# Side-chain replacements in a minibinder against a Bacillus group-specific protein

The binder covers a largely helical surface of a group-specific protein from Bacillus, where leucine, isoleucine, methionine and phenylalanine side chains lie among charged and polar ones. The binder itself is a 64-residue chain of two helices joined by a loop. Every structure and effect described here is predicted, and none rests on a measurement.

Target sequence: MDKSISHDSTRLLRKIDQKMRRIEFVFRNTSRFLIAEEKFEVHQLLLEVSQLLLTLQRNSKMTPLAKELSLQLQNLQEQYNYSFCRGEVTGFLSE

Starting binder sequence: MSEEELAEIVRRFRRILLLIIEFARRNGGLRDYEALHRRVLEEYARREREVEEIFREVRREAAQ

This is the structural model for those sequences.
């Protein structure tokens, strides 16, 4: 009943979860600070999660949850840009 | 997807966001941003109640 129509939403949620778990793995397997490659990977994963949440928002059953998670992520991304990725993001995009 | 799996995904999402915030705070590179860290944590705690309310609404809709 609540299972079949959600196949697309289920895939999106599992992709989001997979990417978040990859982020967790990076933070748990680093010592005190992220090296440049780790900072770039975390930044890319957060952007991908943000885009997946926007896509999930299109499903009317998921809209309230997707909006709330997007707001939480948006607050973090602003903090993250100040703390971790300001210089590295600019450097990667210079190609 | 089951209600239980959805709850786990949401719980994990929040936990990982907090992990990132704590990691940034611990590395101490941004003294001027301590107020920002605190404000983000307070906002996250406040939004947690709203997310739980949304989750209860989704659960109630699924149950009829």
């Amino acid at each position: 009943m609540d299972k079949s129509i959600s196949h697309d939403s289920t895939r999106l949620l599992r992709k989001i979860d997979q990417k978040m778990r990859r982020i967790e793995f990076v933070f748990r397997n680093t010592s005190r600070f992220l090296i440049a490659e780790e900072k770039f990977e975390v930044h890319q994963l957060l952007l991908e999660v943000s885009q997946l949440l926007l896509t999930l928002q299109r499903n009317s059953k998921m809209t309230p949850l997707a909006k709330e998670l997007s707001l939480q992520l948006q607050n973090l991304q602003e903090q993250y840009n100040y703390s971790f990725c300001r210089g590295e993001v600019t450097g990667f995009l210079s190609e | 997807m089951s209600e239980e799996e959805l709850a786990e995904i949401v719980r994990r999402f929040r936990r990982i966001l907090l992990l990132i915030i704590e990691f940034a705070r611990r590395n101490g590179g941004l003294r001027d941003y301590e107020a920002l860290h605190r404000r983000v944590l307070e906002e996250y705690a406040r939004r947690e109640r709203e997310v739980e309310e949304i989750f209860r609404e989704v659960r109630r809709e699924a149950a009829q």

Each step makes one or more replacements in the template, meaning the best design so far, and is compared with it. Replaced residues always belong to the binder, and the residues they contact belong to the target.

## Arg47 to Gln

Arg47, in the binder's second helix, forms a salt bridge with target Glu68. With Arg47 to Gln, the binder is predicted to grip the target better, and this design becomes the template. Gln47 still rests against Glu68 and hydrogen-bonds to target Gln72. The binder also shifts, bringing its Leu6 against target Leu65. A neutral amide may suit this site better than a long cation, although the shift could contribute too.

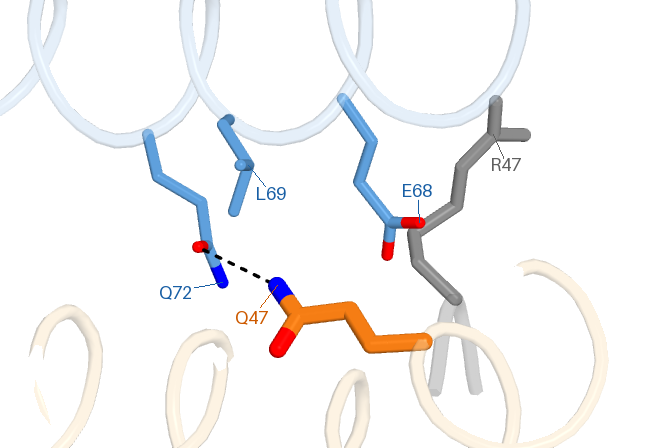
Arg47 to Gln near target Glu68, Leu69 and Gln72, with the old binder laid onto the new pose, the old side chain gray, the new one orange and target residues blue. Dashes in these pictures mark polar contacts in a single prediction; the description keeps to bonds found in a majority of the models.

## Arg46 to Lys

Arg46, also in the second helix, lies against target Glu68. What Arg46 to Lys does in the model is leave binding about as it was, so the template stands. Lys46 keeps the contact and adds a salt bridge with Glu68, which suggests that either cation serves here.

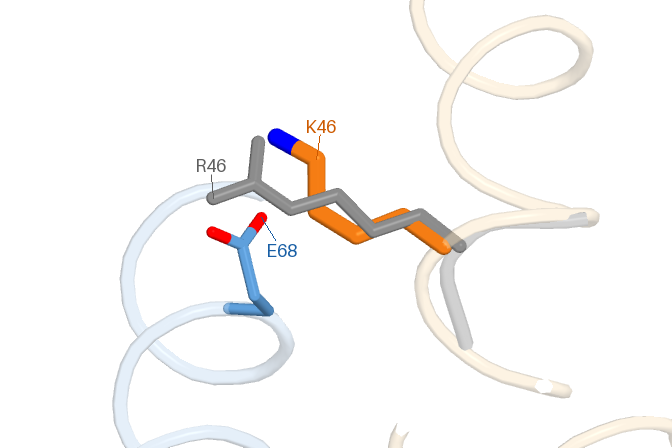
Arg46 to Lys beside target Glu68.

## Glu5 to Gln, Arg31 to Glu and Glu50 to His

Glu5, in the first helix, pairs with target Arg14, and Arg31 in the loop grazes Gln79 and Tyr82. Glu50, in the second helix, meets target Pro64 and Leu65 near the like charge of Glu68. The predicted effect of these replacements on affinity is detrimental, and none is kept. His50 hydrogen-bonds to Glu68, but Gln5 and Glu31 find no lasting partner. The lost salt bridge with Arg14 is a plausible cause, though this step does not isolate it.

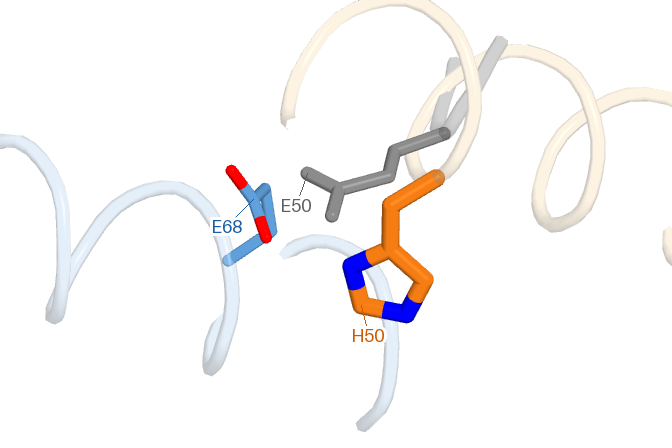
Glu50 to His beside target Glu68, with the old binder laid onto the new pose.

## Ile9 to Arg, Glu50 to Thr and Ala62 to Ser

Ile9, in the first helix, sits against target Leu13 and Asp17. Glu50 contacts Pro64 and Leu65, while Ala62, near the binder's end, touches Lys3. With these replacements, the binder is expected to grip the target far worse, and the template is retained. The variant cannot be placed reliably, so its contacts are unknown. A long, charged arginine may disrupt packing against Leu13, but the other replacements could share the blame.

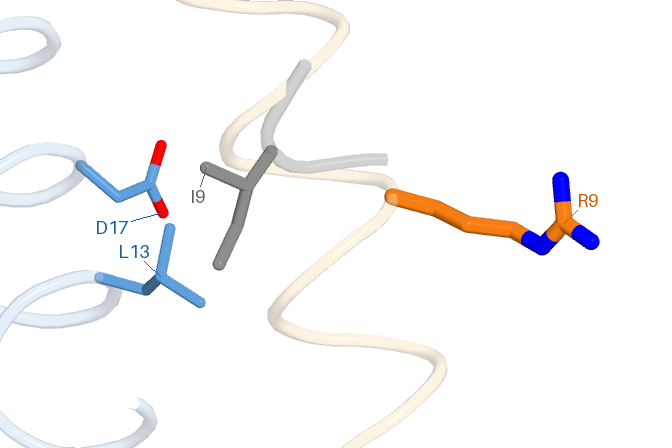
Ile9 to Arg near target Leu13 and Asp17, with the variant laid onto the earlier design's pose.

## Phe23 to Tyr

Phe23, late in the first helix, contacts target Phe27, Thr30, Arg32, Phe33 and Leu34. Phe23 to Tyr leaves predicted binding essentially as it was and is not carried forward. Tyr23 keeps much of the packing, reaches target Phe84 and hydrogen-bonds to the backbone of Leu34. The site appears to accommodate the hydroxyl without rewarding it.

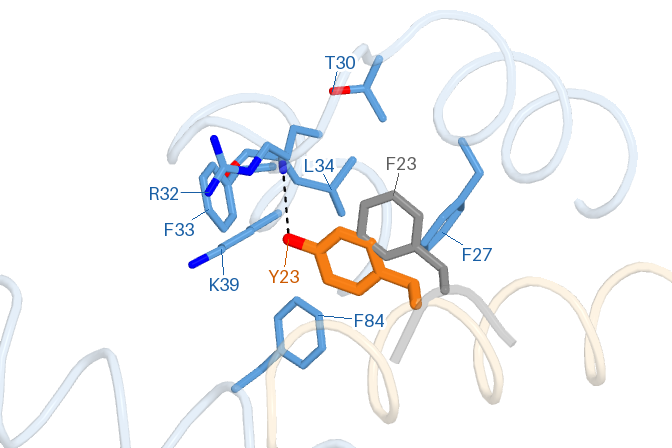
Phe23 to Tyr among target residues including Phe27, Phe33, Leu34 and Phe84.

## Leu17 to His

Leu17, in the first helix, rests on target Gln72. The computed effect of Leu17 to His on affinity is strongly beneficial, and the variant becomes the template. His17 lies against target Asn75 and Leu76. Elsewhere, binder Arg12 gains a salt bridge with Glu24 and binder Phe13 reaches Val49, while some packing farther along the helix is lost. A ring that is both flat and polar probably suits this border between amide and hydrophobic side chains.

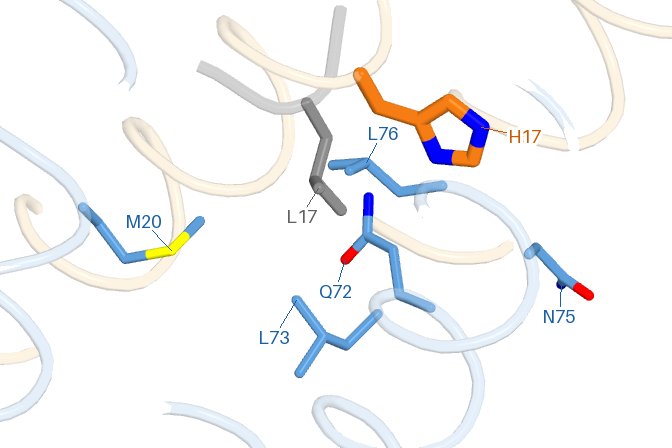
Leu17 to His near target Met20, Gln72, Leu73, Asn75 and Leu76.

## Gln47 to Lys

Gln47 now touches target Leu65, Glu68 and Leu69 and hydrogen-bonds to Gln72. With Gln47 to Lys, the modelled grip is worse, so glutamine stays. Lys47 forms a salt bridge with Glu68 but gives up the hydrogen bond, and binder Phe13 loses Val49 and Leu53. Arginine and lysine both pair with Glu68 and both trail glutamine, suggesting that the amide's fit matters more here than complementary charge.

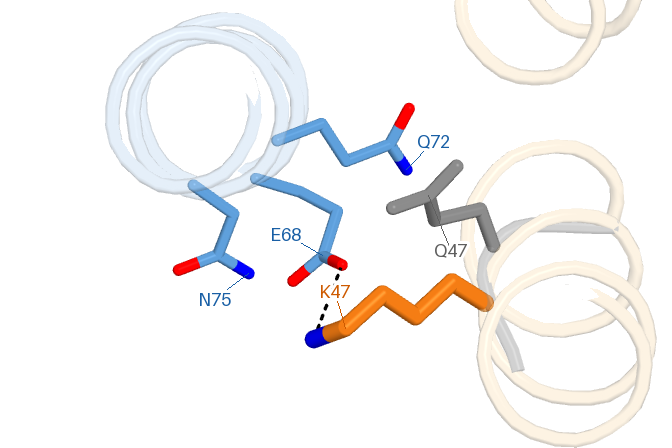
Gln47 to Lys near target Glu68, Gln72 and Asn75, with the old binder laid onto the new pose.

## Phe13 to Ile

Phe13 reaches from the first helix into a hydrophobic cluster of target Ile16, Met20, Val49, Leu53, Leu69 and Leu73. What Phe13 to Ile does is reduce predicted binding, and it is discarded. Ile13 only brushes Met20, Leu69, Gln72 and Leu76. Although hydrophobic, the branched side chain seems too short to fill the space that the ring occupies.

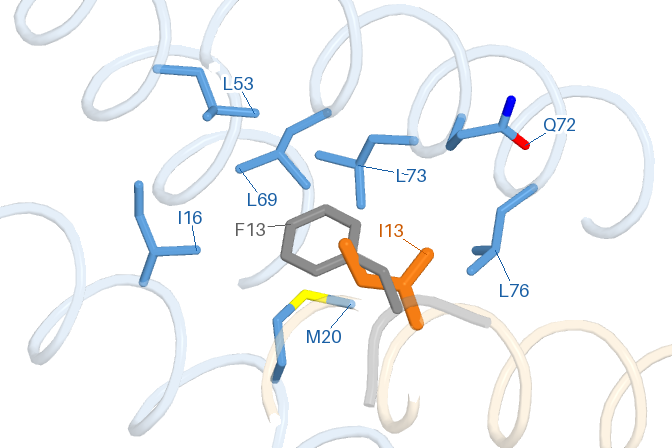
Phe13 to Ile among target residues including Ile16, Met20, Leu53, Leu69 and Leu73.

## Arg12 to Trp, Leu19 to Gln and Gly29 to Ile

In the first helix, Arg12 forms salt bridges with target Asp17 and Glu24, and Leu19 lies against Phe27 and Arg28. Gly29, in the loop, skims Tyr82. The expected effect of the replacements on affinity is severely detrimental, and the template is unchanged. No dependable bound arrangement emerges. Removing the charge that links those acidic residues may be costly, but a polar residue at binder position 19 or a stiffer loop could also be responsible.

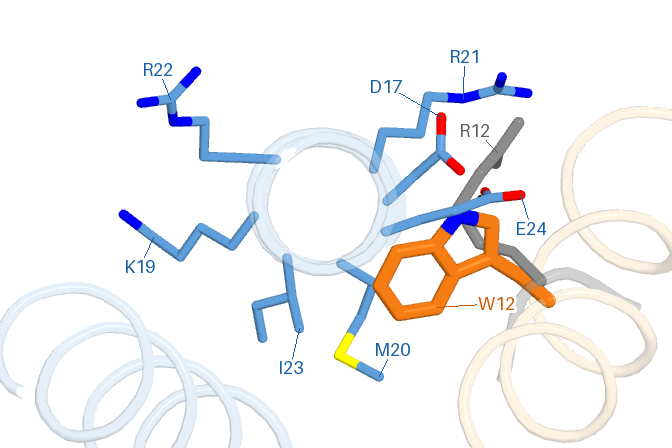
Arg12 to Trp near target residues including Asp17, Met20, Arg21 and Glu24.

## Ile20 to Val, Gly29 to Glu and Glu57 to Trp

Ile20, in the first helix, contacts target Phe27, Leu76, Gln79 and Tyr80. Gly29 only grazes Tyr82, as Glu57 in the second helix does Lys61. With these replacements, the binder is predicted to hold the target less well, and they are dropped. Val20 keeps the same partners, Glu29 has no stable contact and Trp57 remains marginal. Binder Phe13 loses Val49 and Leu53, which may indicate looser packing, but the contacts do not single out a responsible replacement.

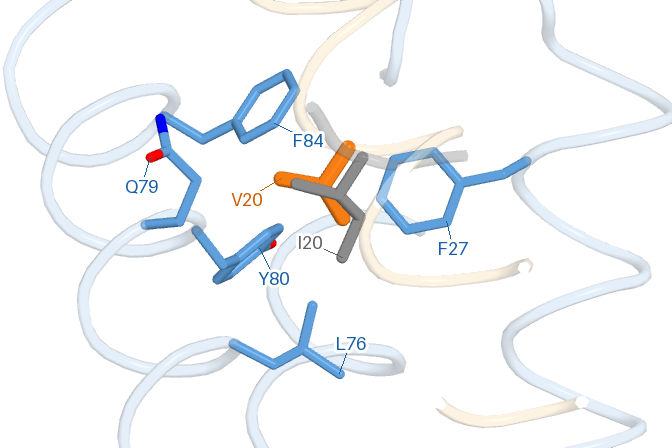
Ile20 to Val near target Phe27, Leu76, Gln79, Tyr80 and Phe84.

## Leu30 to Tyr, Phe55 to Val and Glu61 to Asp

Leu30, in the loop, scarcely reaches target Gln79. In the second helix, Phe55 covers target Ser4 and Ile5, and Glu61 pairs with Lys61. Together the replacements sharply reduce computed binding, and none is adopted. Tyr30 gains packing against Tyr82, but Val55 loses steady contact and Asp61 lacks the salt bridge. The shorter side chains plausibly loosen this end of the helix, though their separate effects are unknown.

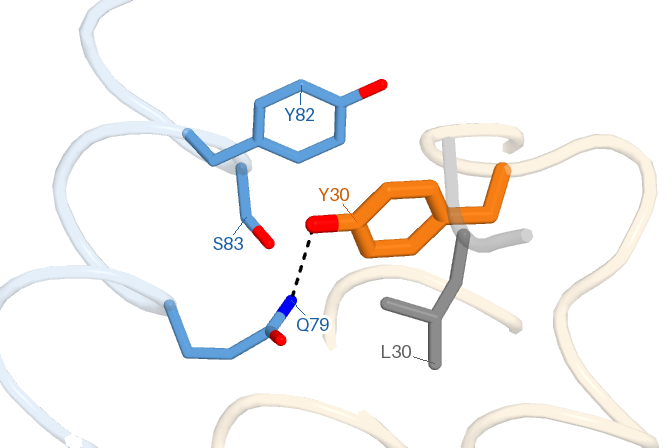
Leu30 to Tyr near target Gln79, Tyr82 and Ser83.

## Glu50 to Tyr

Glu50 rests against target Pro64 and Leu65. No appreciable effect on affinity is expected from Glu50 to Tyr, and the template stands. Tyr50 keeps these partners and adds Glu68. That such different side chains fare alike suggests a tolerant position.

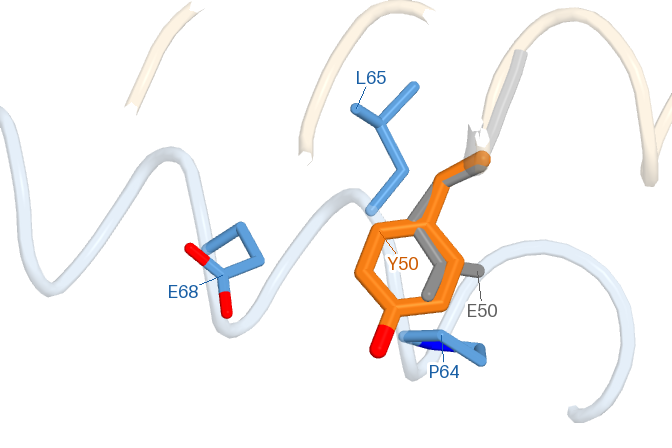
Glu50 to Tyr beside target Pro64, Leu65 and Glu68.

## Ile21 to Asn

Ile21, in the first helix, leans on target Gln79. With Ile21 to Asn, the predicted grip is far worse, so isoleucine stays. Asn21 hardly meets Gln79, and binder Phe13 and Glu50 lose Val49 and Leu65, respectively. These modest changes do not explain so large a loss. Asparagine is polar and a poor helix former, so it may unsettle the binder's own fold.

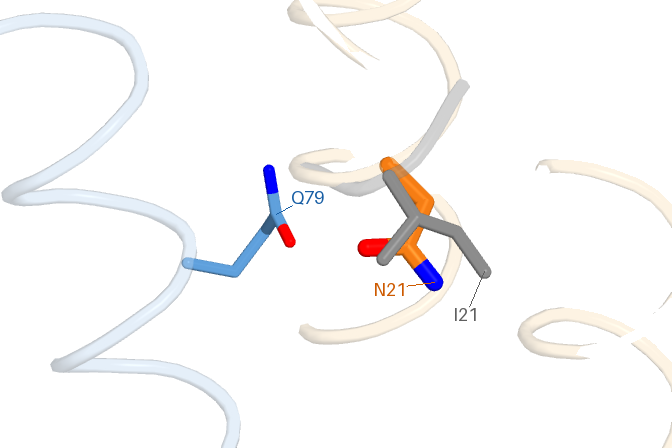
Ile21 to Asn beside target Gln79.

## Ile21 to Leu, Ala24 to Gly and Glu50 to Ile

Ile21 contacts target Gln79, Ala24 a turn later brushes Ser83, and Glu50 meets Pro64 and Leu65. What these replacements do is boost predicted binding, and all three enter the template. Leu21 and Gly24 keep their predecessors' contacts, Ile50 adds Glu68, and the backbone of binder Gly29 gains a hydrogen bond to Tyr82. An uncharged, nonpolar residue may suit the patch beside Glu68, but tyrosine there brings no gain, and no single replacement can be credited.

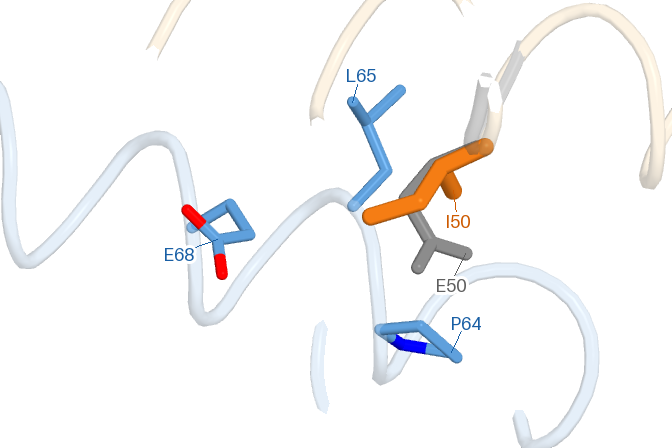
Glu50 to Ile beside target Pro64, Leu65 and Glu68.

## Arg14 to Gln

Binder Arg14, in the first helix, makes only glancing contact with target Gln72. The predicted effect of Arg14 to Gln on affinity is negligible, and it is not kept. Gln14 is just as peripheral, which probably explains the result, despite new contacts from binder Val10 to Leu65 and binder Arg39 to Asn75.

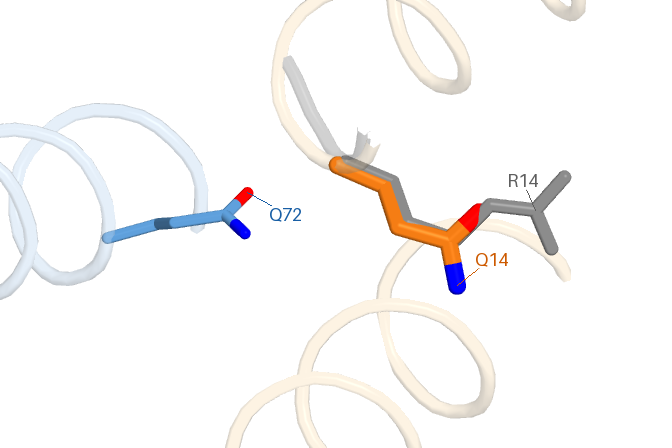
Binder Arg14 to Gln beside target Gln72.

## Arg14 to Ala, Phe23 to Tyr and Gly24 to Ala

Binder Arg14 and Gly24 lightly touch target Gln72 and Ser83, respectively, while Phe23 now contacts Ser31, Arg32, Ser83 and Phe84. With these replacements, the binder is predicted to grip the target about the same, and the template stands. The alanines remain marginal, Tyr23 retains Arg32 and Phe84, and binder Gly29 and Glu43 lose hydrogen bonds to Tyr82 and Asn75. The result is consistent with tolerance at binder positions 14 and 23, although opposing effects could cancel.

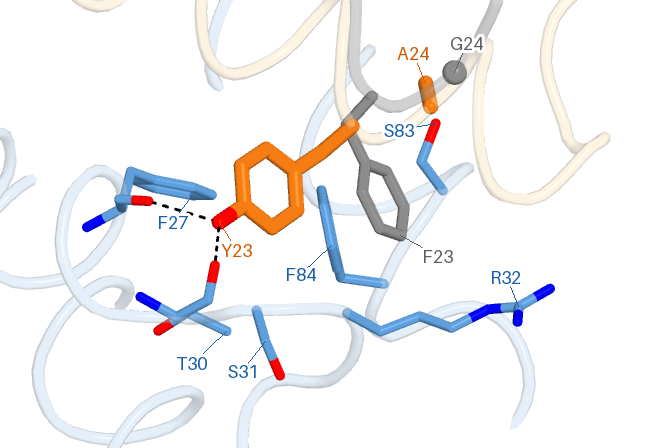
Phe23 to Tyr and Gly24 to Ala near target residues including Ser31, Arg32, Ser83 and Phe84.

## The design with Leu17 to His, Ile21 to Leu, Ala24 to Gly, Arg47 to Gln and Glu50 to Ile

The best design overall carries these five replacements. It is predicted to bind far better than the starting binder, and its interface is modelled with confidence.

Final binder sequence: MSEEELAEIVRRFRRIHLLILEFGRRNGGLRDYEALHRRVLEEYARQERIVEEIFREVRREAAQ

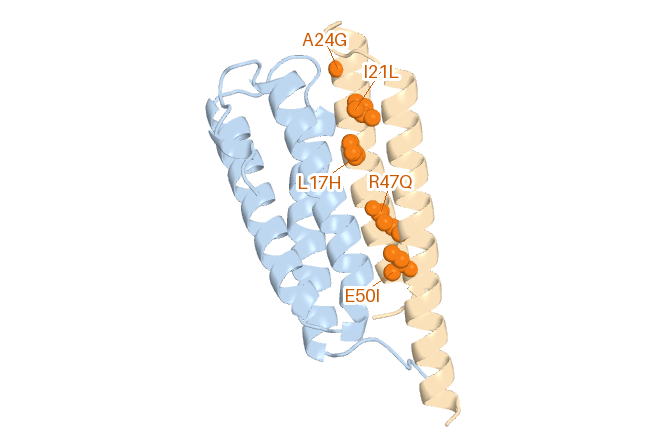
The whole final complex, with the target pale blue, the binder pale orange and the side chains that differ from the start as orange spheres.

The predictions favor a first helix that presents a hydrophobic face to this target. Binder Phe13 supplies a large ring for the cluster around target Met20, Leu53 and Leu69, flanked by binder Ile9, Ile16, Leu19 and Ile20. Where target Gln72 and Asn75 border this surface, polar residues are preferred: His17 and Gln47 each improve predicted binding as single replacements, and both hydrogen-bond to Gln72 in the final model.

Around this core, binder Glu5 pairs with target Arg14, Arg12 with Asp17 and Glu24, and Glu61 with Lys61, while binder Phe55 covers Ile5. The predictions favor keeping these, although the evidence comes only from combined replacements. They also favor an aliphatic residue at binder position 21, and allow some latitude at positions 14, 23, 46 and 50. The clearest things to avoid are a smaller branched side chain at position 13, asparagine at 21 and a positive charge at 47, even though that charge makes a salt bridge.